# Tuning an antibody against a bacterial GST N-terminal domain

A glutamate on one of the target's helices stands out at this site, forming a salt bridge with the starting antibody amid small residues and exposed backbone. The target is a bacterial GST N-terminal domain-containing protein, possibly just one domain of it, and the binder is an antibody Fv.

Target sequence: MPKVKLHRCQFTFLHTGLDACWNAEKALRDQGIEYEVVKHNGLKKGNRPALEALSGQSKLPVIEFEDGSAYREESKDMAKRIRAGELFS

Starting design: VH: EVKLQESGGGLVQPGGSLKLSCATSGFNFIRFIMYWVRQTPEKRLEWVAYISTGGGAAYYPDTVKGRFTISRDNAKNTLYLQMSRLKSEDTAMYYCARGQYGSSLAYWGQGTTVTVSS VL: DIVLTQSPSSLSASLGDTITITCHASQNIENLFSWYQQKPGNIPKLLIYKASTLYTGVPSRFSGSGSGTGFTLTISSLQPEDIATYYCQQLYGRTVTFGGGTKLEIK

Here is the predicted structure of the unmutated complex.
Amino acid sequence: MPKVKLHRCQFTFLHTGLDACWNAEKALRDQGIEYEVVKHNGLKKGNRPALEALSGQSKLPVIEFEDGSAYREESKDMAKRIRAGELFS
Amino acid sequence: EVKLQESGGGLVQPGGSLKLSCATSGFNFIRFIMYWVRQTPEKRLEWVAYISTGGGAAYYPDTVKGRFTISRDNAKNTLYLQMSRLKSEDTAMYYCARGQYGSSLAYWGQGTTVTVSS
Amino acid sequence: DIVLTQSPSSLSASLGDTITITCHASQNIENLFSWYQQKPGNIPKLLIYKASTLYTGVPSRFSGSGSGTGFTLTISSLQPEDIATYYCQQLYGRTVTFGGGTKLEIK
């Protein structure tokens, strides 16, 4: 399966259903999708020009694909798409 | 093959409204920032709007903010631009374009002409 | 607001020349910068992205350099098909700006 980069908040120890970054990461793990974590400062919103160029917005999480495309919706919608096997379709 | 096709342009009076569409195919639409860019009769390129991957955020320059709304239908692979309170300075060729990592606009449609004239 | 000042606005050169076009940004935009070519009657085409990366299919006589606030497009060994208007473009943060264009003519 193709490797993706998961852009997420640096607080990787927060494993709760209310954590948007964890919602997406757990879905990737549960589906066995290979991914690399790219951490961002979770206390410093709004000034992420590279993330904005990648996705058109500054919120986390964002999934980056090898072709330079990116994907973000609300984390529960992202998780639903990942679990449906639709991330790469 | 990546395809972008604009439609909905035409002649409209000042103060009028118009909705542009951009039908897309050949790529995974939801993964791309989508743009509307216009080219004026003086050949200047002006960004009009963009919408994030997935559609959660949209941005506009001050010249059109409050008058134009970009939207996307990810199920139909279609981008829209709703234009209201049109002014003569909105006269241009309107292109949709696909963004990619690093803000490049590698794919452009053929454009649709909007003419705002009394 | 980020302003891109592109110069010159027009340029006349001979076949085989090397020419440069510059674009200055009013603030640091890192490498979030692209160059486009628009031939008469055609839509714009991407030449260079991330300031210096050549887009697929673009001849190697095109090159880009710069970061921060100053950016340069260089065309070496000028060919007849290079007659076009060239535009710079930035996407830093939440704005997109194009330069005013450089119309290139061949003597």
């Amino acid at each position: 399966m193709p490797k993706v980069k998961l852009h997420r908040c640096q607080f990787t120890f927060l494993h709760t259903g209310l954590d948007a970054c964890w919602n997406a990461e757990k879905a990737l793990r549960d589906q066995g999708i290979e991914y690399e974590v790219v951490k961002h400062n979770g206390l410093k919103k709004g000034n992420r020009p590279a993330l904005e160029a990648l996705s058109g917005q500054s919120k986390l999480p964002v999934i980056e694909f090898e072709d330079g495309s990116a994907y973000r919706e609300e984390s529960k919608d992202m998780a639903k798409r990942i679990r449906a096997g639709e991330l790469f379709s | 093959e990546v395809k972008l096709q604009e439609s909905g342009g035409g002649l409209v009076q000042p103060g009028g409204s118009l909705k542009l569409s951009c039908a897309t195919s050949g790529f995974n639409f939801i993964r791309f920032i989508m743009y509307w860019v216009r080219q004026t009769p003086e050949k200047r390129l002006e960004w009009v709007a963009y919408i994030s991957t997935g559609g959660g955020a949209a941005y506009y320059p001050d010249t059109v903010k409050g008058r134009f709304t970009i939207s996307r239908d990810n199920a139909k692979n279609t981008l829209y631009l709703q234009m209201s309170r049109l002014k003569s300075e909105d006269t241009a060729m309107y292109y949709c374009a696909r963004g990619q990592y690093g803000s490049s606009l590698a794919y452009w449609g053929q454009g649709t002409t909007v003419t705002v004239s009394s | 607001d980020i302003v891109l000042t592109q110069s010159p606005s027009s340029l006349s050169a001979s076949l085989g020349d090397t020419i440069t076009i510059t674009c200055h940004a009013s603030q640091n935009i890192e490498n979030l910068f692209s160059w486009y070519q628009q031939k008469p009657g055609n839509i714009p085409k991407l030449l260079i992205y991330k300031a210096s990366t050549l887009y697929t299919g673009v001849p190697s006589r095109f090159s880009g350099s710069g970061s921060g606030t100053g950016f340069t497009l260089t065309i070496s060994s000028l060919q007849p098909e290079d007659i076009a208007t060239y535009y710079c473009q930035q996407l830093y943060g939440r704005t997109v700006t194009f330069g005013g264009g450089t119309k290139l003519e061949i003597k």

Nothing here is measured: both structures and binding effects are computational predictions. Binder residues are marked heavy or light and numbered sequentially along each chain, not by an antibody convention. Each round mutates the best design so far and is compared with it.

## Round 1: heavy N28T and light L91V

Heavy N28, in CDR-H1, hydrogen-bonds to the backbone of target S89. Light L91, in CDR-L3, grazes target A53. Would you keep this variant or drop it?

Result: Keep it; predicted binding improves, and both mutations carry forward. Heavy T28 only brushes target S89, and light V91 has no stable contact. The contacts explain neither the gain nor which mutation supplies it.

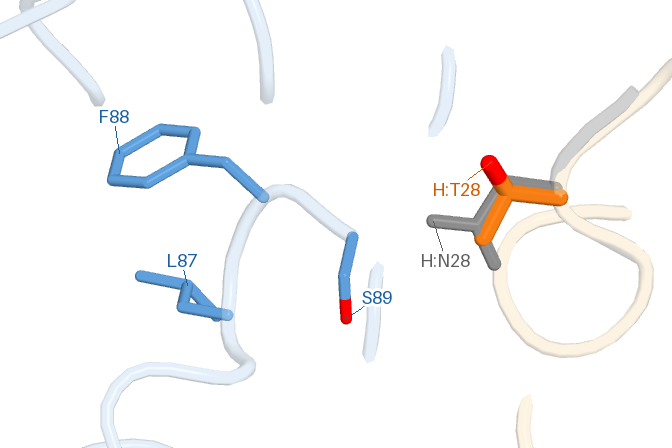
Heavy N28T near target L87, F88 and S89, with the old side chain gray, the new one orange and target residues blue. Each close-up shows one of several predicted models, with close polar atoms joined by dashes; a bond that most other predictions lack is treated as absent in the text.

## Round 2: light R94K

Light R94, in CDR-L3, forms the salt bridge with that helical glutamate, target E52, and hydrogen-bonds to target S58. Does lysine compromise recognition?

Result: No, predicted recognition is about the same, and arginine stays. Light K94 keeps the bridge and rests against target E52, but loses the bond to target S58. The positive charge probably matters more than the group carrying it.

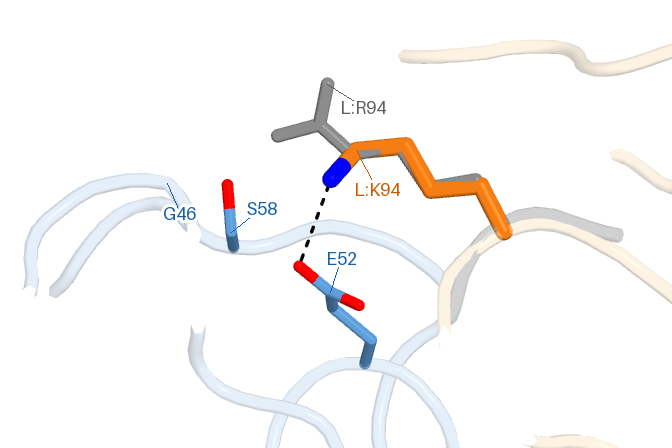
Light R94K with target G46, E52 and S58.

## Round 3: heavy I30K and heavy G54E

Heavy I30, in CDR-H1, lies against target Y71 and E73. Heavy G54, in CDR-H2, skims target R72 and E73. Could you say whether adding these charges is favourable?

Result: Unfavourable, by prediction, so neither is kept. Heavy K30 gives up the packing and sits near the like charge of target R81, while heavy E54 finds no steady partner. Lost packing and repulsion are plausible costs, though either mutation could be responsible.

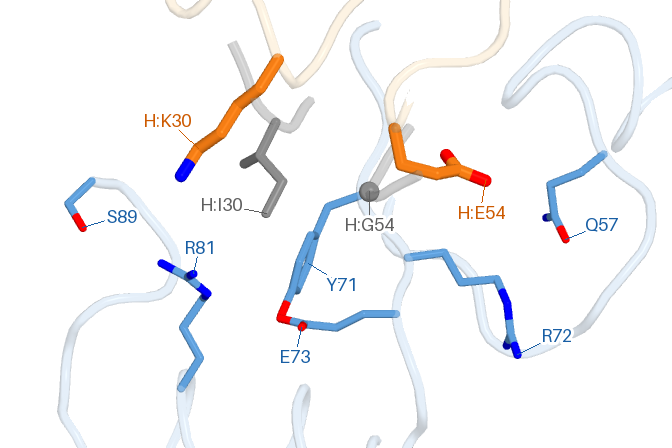
Heavy I30K and G54E near target Y71, R72, E73 and R81.

## Round 4: light V96R

Light V96, in CDR-L3, makes no lasting contact with the target. Would you keep an arginine here or drop it?

Result: Keep it; computed binding improves, making this the best design so far. Light R96 hydrogen-bonds to the backbone of target E52, although light L32 loses its packing on target A53. The longer side chain probably helps by reaching a backbone oxygen that valine can neither reach nor bond to.

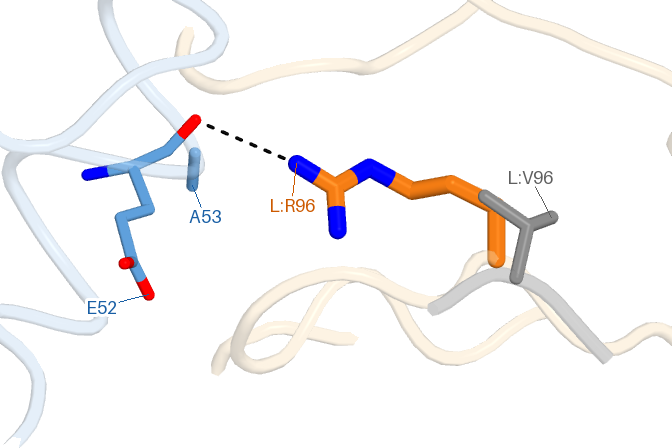
Light V96R with target E52 and A53.

## Round 5: light R94K

With light R96 now nearby, light R94 still pairs with target E52 and bonds to target S58. Does lysine compromise recognition in this setting?

Result: No, modelled recognition is essentially unaffected, and arginine remains. The salt bridge again survives without the bond to target S58, suggesting that this bond is dispensable.

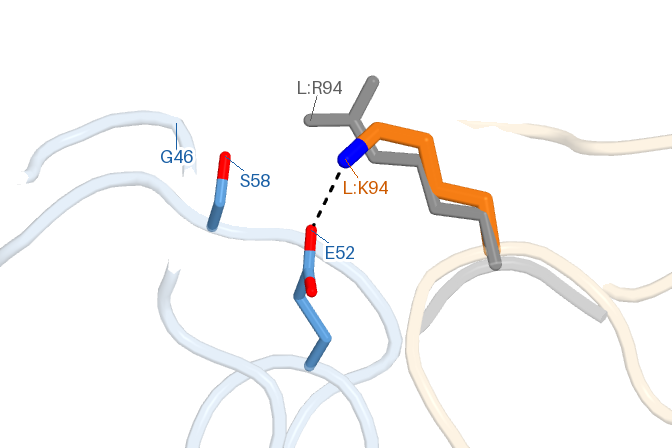
Light R94K beside target G46, E52 and S58.

## Round 6: heavy T53V

Heavy T53, in CDR-H2, packs against target S55 and A70. Its backbone bonds to that of target S55, and its side chain to the backbone of target R72. Is valine a favourable change?

Result: It is predicted to be neutral and is not adopted. Heavy V53 preserves the packing and the backbone pairing, but has no hydroxyl to offer target R72. That hydroxyl apparently contributes little.

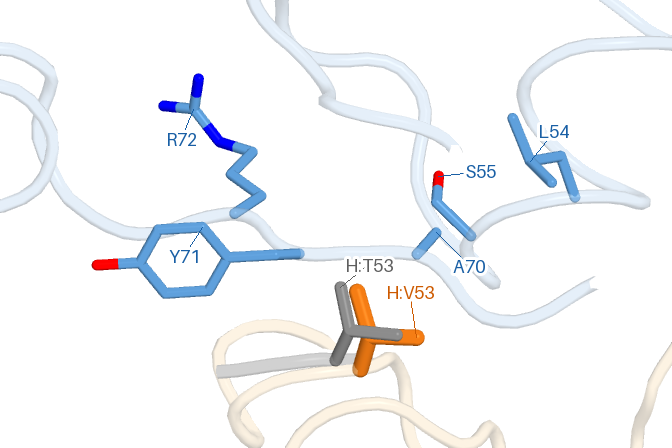
Heavy T53V among target S55, A70, Y71 and R72.

## Round 7: heavy S52R and light L32V

Heavy S52, in CDR-H2, sits against target G56 and Q57. Light L32, in CDR-L1, rests on target P49. Would you keep this pair or drop it?

Result: Drop it; predicted binding suffers greatly. Heavy R52 touches the same residues, but light V32 leaves target P49 and only grazes target A53. Heavy T28 and I30 also lose contacts with target S89 and Y71, respectively. Arginine may crowd the target loop, or valine may be too short.

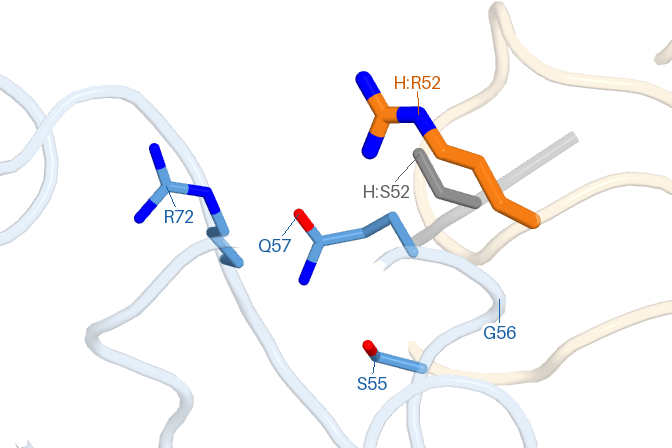
Heavy S52R near target S55, G56, Q57 and R72.

## Round 8: heavy G55D

Heavy G55, in CDR-H2, has no consistent target contact. Does aspartate compromise recognition?

Result: No, expected recognition hardly changes, and glycine stays. Heavy D55 gains a backbone-to-backbone hydrogen bond with target R72 but brings its negative charge near target E74. The two effects may cancel.

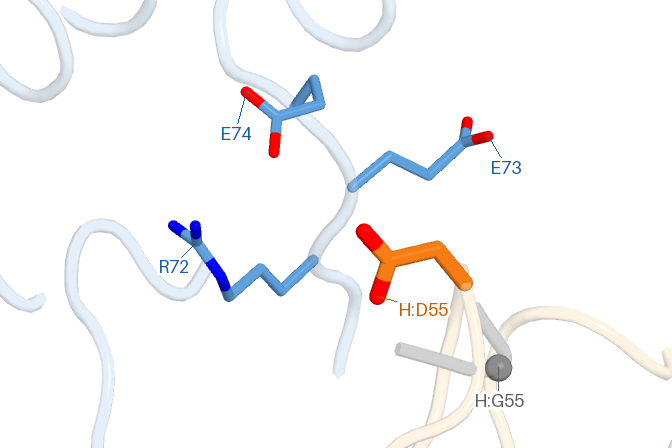
Heavy G55D with target R72, E73 and E74.

## Round 9: heavy I30F and light L32V

Heavy I30 contacts target Y71 and E73, while light L32 leans on target P49. Would you call these mutations favourable?

Result: No, they are predicted to be strongly unfavourable and are discarded. Heavy F30 keeps target Y71 and trades target E73 for R81. Light V32 again loses target P49. Its presence in two large setbacks makes it a suspect, but it is never tested alone.

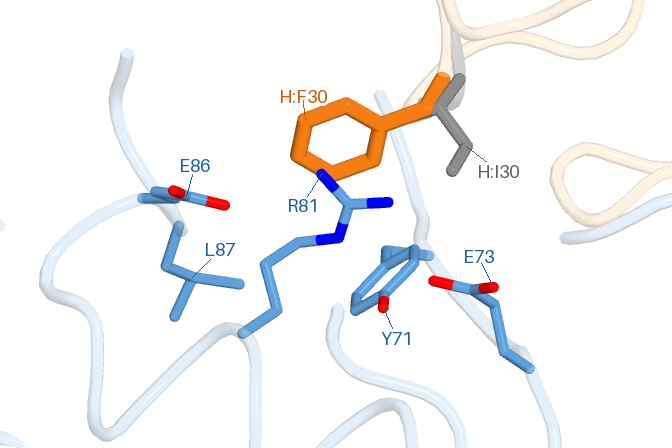
Heavy I30F near target Y71, E73 and R81.

## Round 10: heavy F32Y and heavy S52I

Heavy F32, in CDR-H1, packs against target S69, and heavy S52 against target G56 and Q57. Is this variant one to keep or drop?

Result: Drop it; modelled binding suffers. Heavy Y32 adds a hydrogen bond to target D67, and heavy I52 retains serine's contacts. However, heavy R31 loses its backbone pairing with target A70, and heavy I33 slips off target G56. Added bulk at either position may shift the loops.

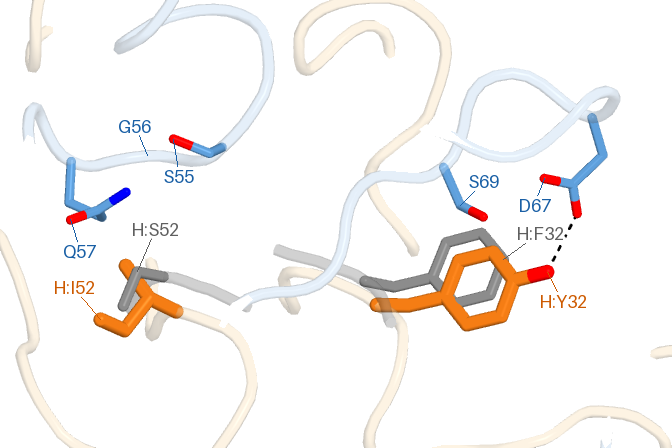
Heavy S52I and F32Y with target G56, Q57, D67 and S69.

## Round 11: heavy S52T and heavy S103N

Heavy S52 adjoins target G56 and Q57. Heavy S103, in CDR-H3, nestles against target A53, bonding to its backbone through both side chain and backbone. Do these mutations compromise recognition?

Result: Yes, predicted recognition is severely compromised, and both serines stay. Heavy T52 keeps its contacts, and heavy N103 even adds a bond to the backbone of target L54. Yet the backbone pairings of heavy R31 with target A70 and heavy T53 with target S55 disappear. One or both serines may occupy spaces too tight for anything larger.

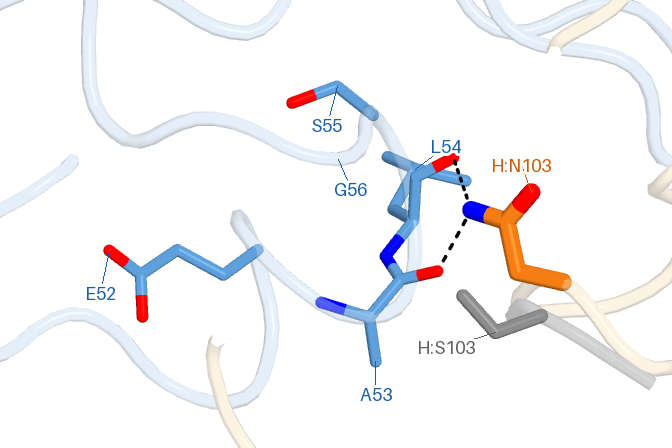
Heavy S103N beside target A53, L54 and S55.

## Round 12: heavy Y50H and heavy Y59S

In CDR-H2, heavy Y50 rests on target G56, and heavy Y59 lightly touches target G56 and Q57. Is shrinking both a favourable change?

Result: The prediction is neutral, so the tyrosines remain. Heavy H50 only skims target G56, and heavy S59 has no steady contact. Neither tyrosine seems to be an essential anchor.

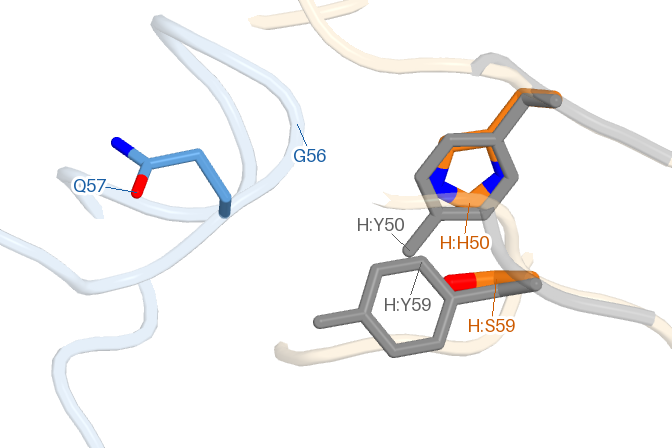
Heavy Y50H and Y59S with target G56 and Q57.

## Round 13: heavy I30L and heavy T53N

Heavy I30 meets target Y71 and E73. Heavy T53 packs against target S55 and A70 and bonds to the backbones of target S55 and R72. Would you keep these mutations or drop them?

Result: Drop them; computed binding suffers. Heavy L30 retains only target Y71, and heavy N53 exchanges threonine's contacts for a bond to the backbone of target A70. Heavy R31 also loses a salt bridge with target D67. Losing the pairing with target S55, which valine preserved, may contribute.

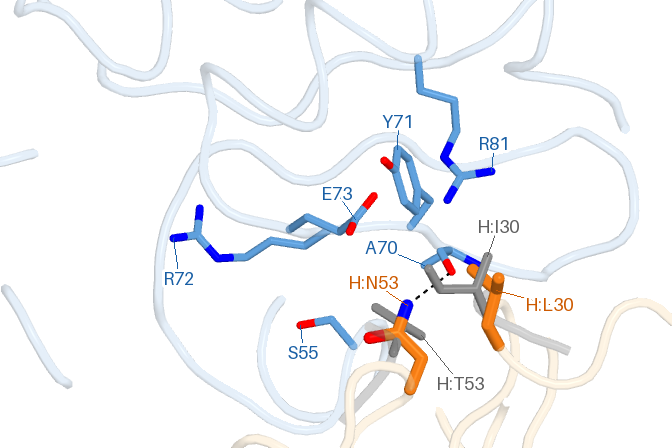
Heavy T53N and I30L among target S55, A70, Y71 and E73.

## Round 14: heavy Y101F and light Y92P

Heavy Y101, in CDR-H3, lies against target D67 and G68 and bonds to both backbones. Light Y92, in CDR-L3, covers target P49. Is recognition compromised?

Result: Yes, modelled recognition worsens, and the pair is rejected. Heavy F101 holds target G68 but loses D67, while light P92 has no stable contact. The missing hydroxyl, the lost ring against target P49, or proline's stiffer backbone could each be responsible.

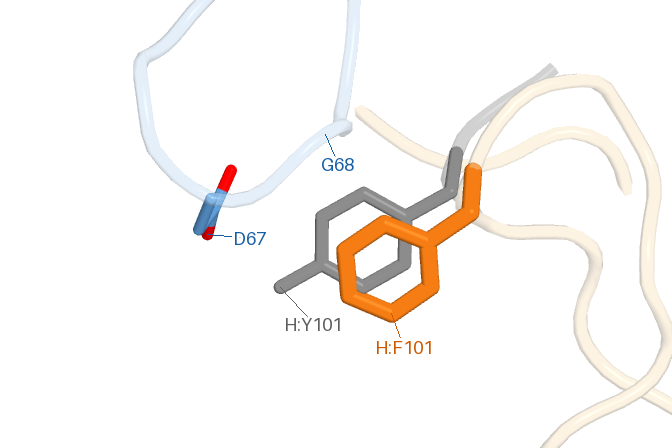
Heavy Y101F with target D67 and G68.

## Round 15: heavy T53S and heavy S104N

Heavy T53 touches target S55, A70 and R72, whereas heavy S104, in CDR-H3, has no regular partner. Could you say whether this pair is favourable?

Result: It is expected to be neutral and is not carried forward. Heavy S53 loses packing but bonds to the backbones of target S55, A70 and R72. Heavy N104 makes no steady contact. As with valine, preserving the backbone pairing with target S55 may be what counts.

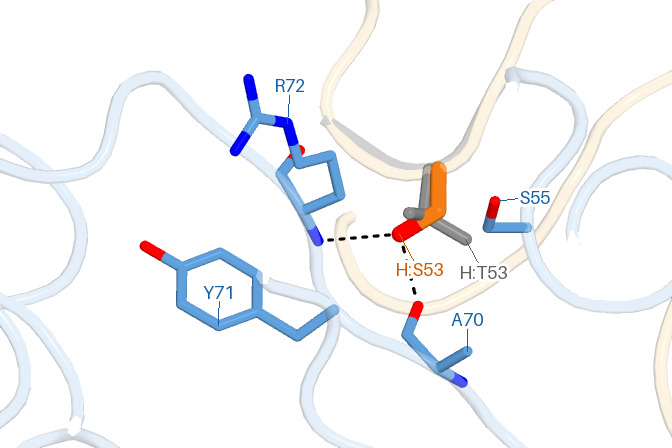
Heavy T53S near target S55, A70 and R72.

## Round 16: heavy Y50K and light G93Y

Heavy Y50 contacts target G56. Light G93, in CDR-L3, brushes target P49 and E52. Would you keep this variant or drop it?

Result: Drop it; predicted binding suffers. Heavy K50 forms a salt bridge with target E52, and light Y93 packs against target N47 and E52 and bonds to the backbone of target G46. Meanwhile, heavy R31 loses its bridge to target D67 and its bond to target S69. The new contacts may pull the antibody out of position.

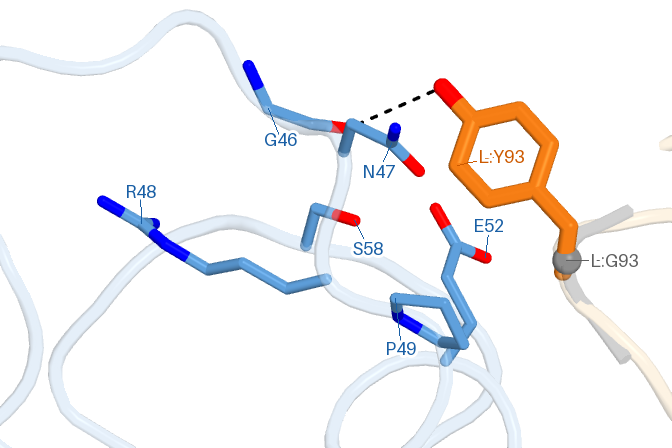
Light G93Y with target G46, N47, P49 and E52.

## Round 17: heavy S104N

Heavy S104 has no persistent target contact. Does asparagine alone compromise recognition?

Result: No, predicted recognition is much the same, and serine stays. Heavy N104 also finds no partner, so this side chain probably lies outside the interface. This suggests that heavy T53S is itself roughly neutral in round 15.

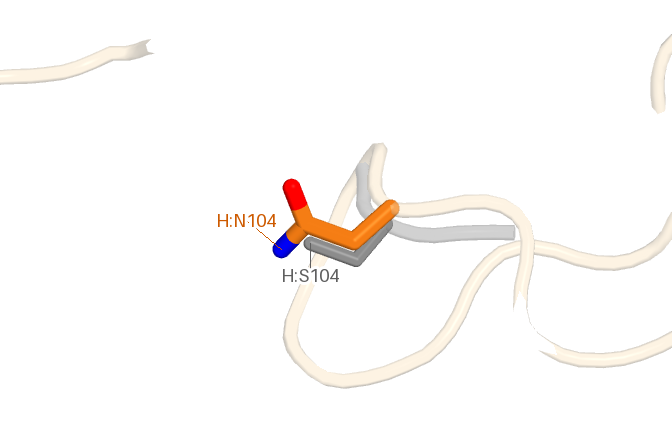
Heavy S104N, with no target residue close enough to be drawn.

## What the target wants

The best design overall comes from round 4. It carries heavy N28T, light L91V and light V96R, and is predicted to bind far better than the start, with a confidently modelled interface.

Final design: VH: EVKLQESGGGLVQPGGSLKLSCATSGFTFIRFIMYWVRQTPEKRLEWVAYISTGGGAAYYPDTVKGRFTISRDNAKNTLYLQMSRLKSEDTAMYYCARGQYGSSLAYWGQGTTVTVSS VL: DIVLTQSPSSLSASLGDTITITCHASQNIENLFSWYQQKPGNIPKLLIYKASTLYTGVPSRFSGSGSGTGFTLTISSLQPEDIATYYCQQVYGRTRTFGGGTKLEIK

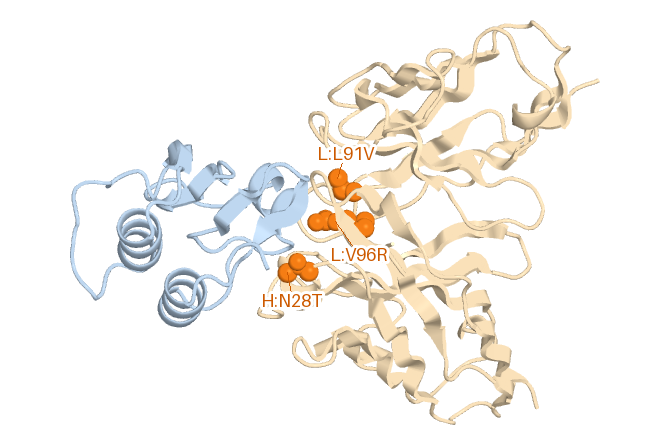
The whole final complex, with the target pale blue, the binder pale orange and side chains that differ from the start as orange spheres.

The predictions favour positive side chains around target E52: arginine or lysine at light 94 for the salt bridge, and arginine at light 96 to reach the backbone. Light V96R is the only improvement traced to a single mutation.

Much of the remaining interface follows the target's backbone. Heavy R31 pairs with target A70 and bridges to D67, heavy Y101 grips target D67 and G68, and heavy T28 meets target S89. Heavy 53 pairs with target S55 and accepts threonine, valine or serine.

The predictions also favour keeping small serines at heavy 52 and 103, isoleucine at heavy 30 against target Y71, and leucine at light 32 and tyrosine at light 92 against target P49. These preferences are less certain, because each comes from paired mutations. They suggest avoiding extra bulk in tight spots, a positive charge beside target R81, and new contacts gained at the expense of established ones.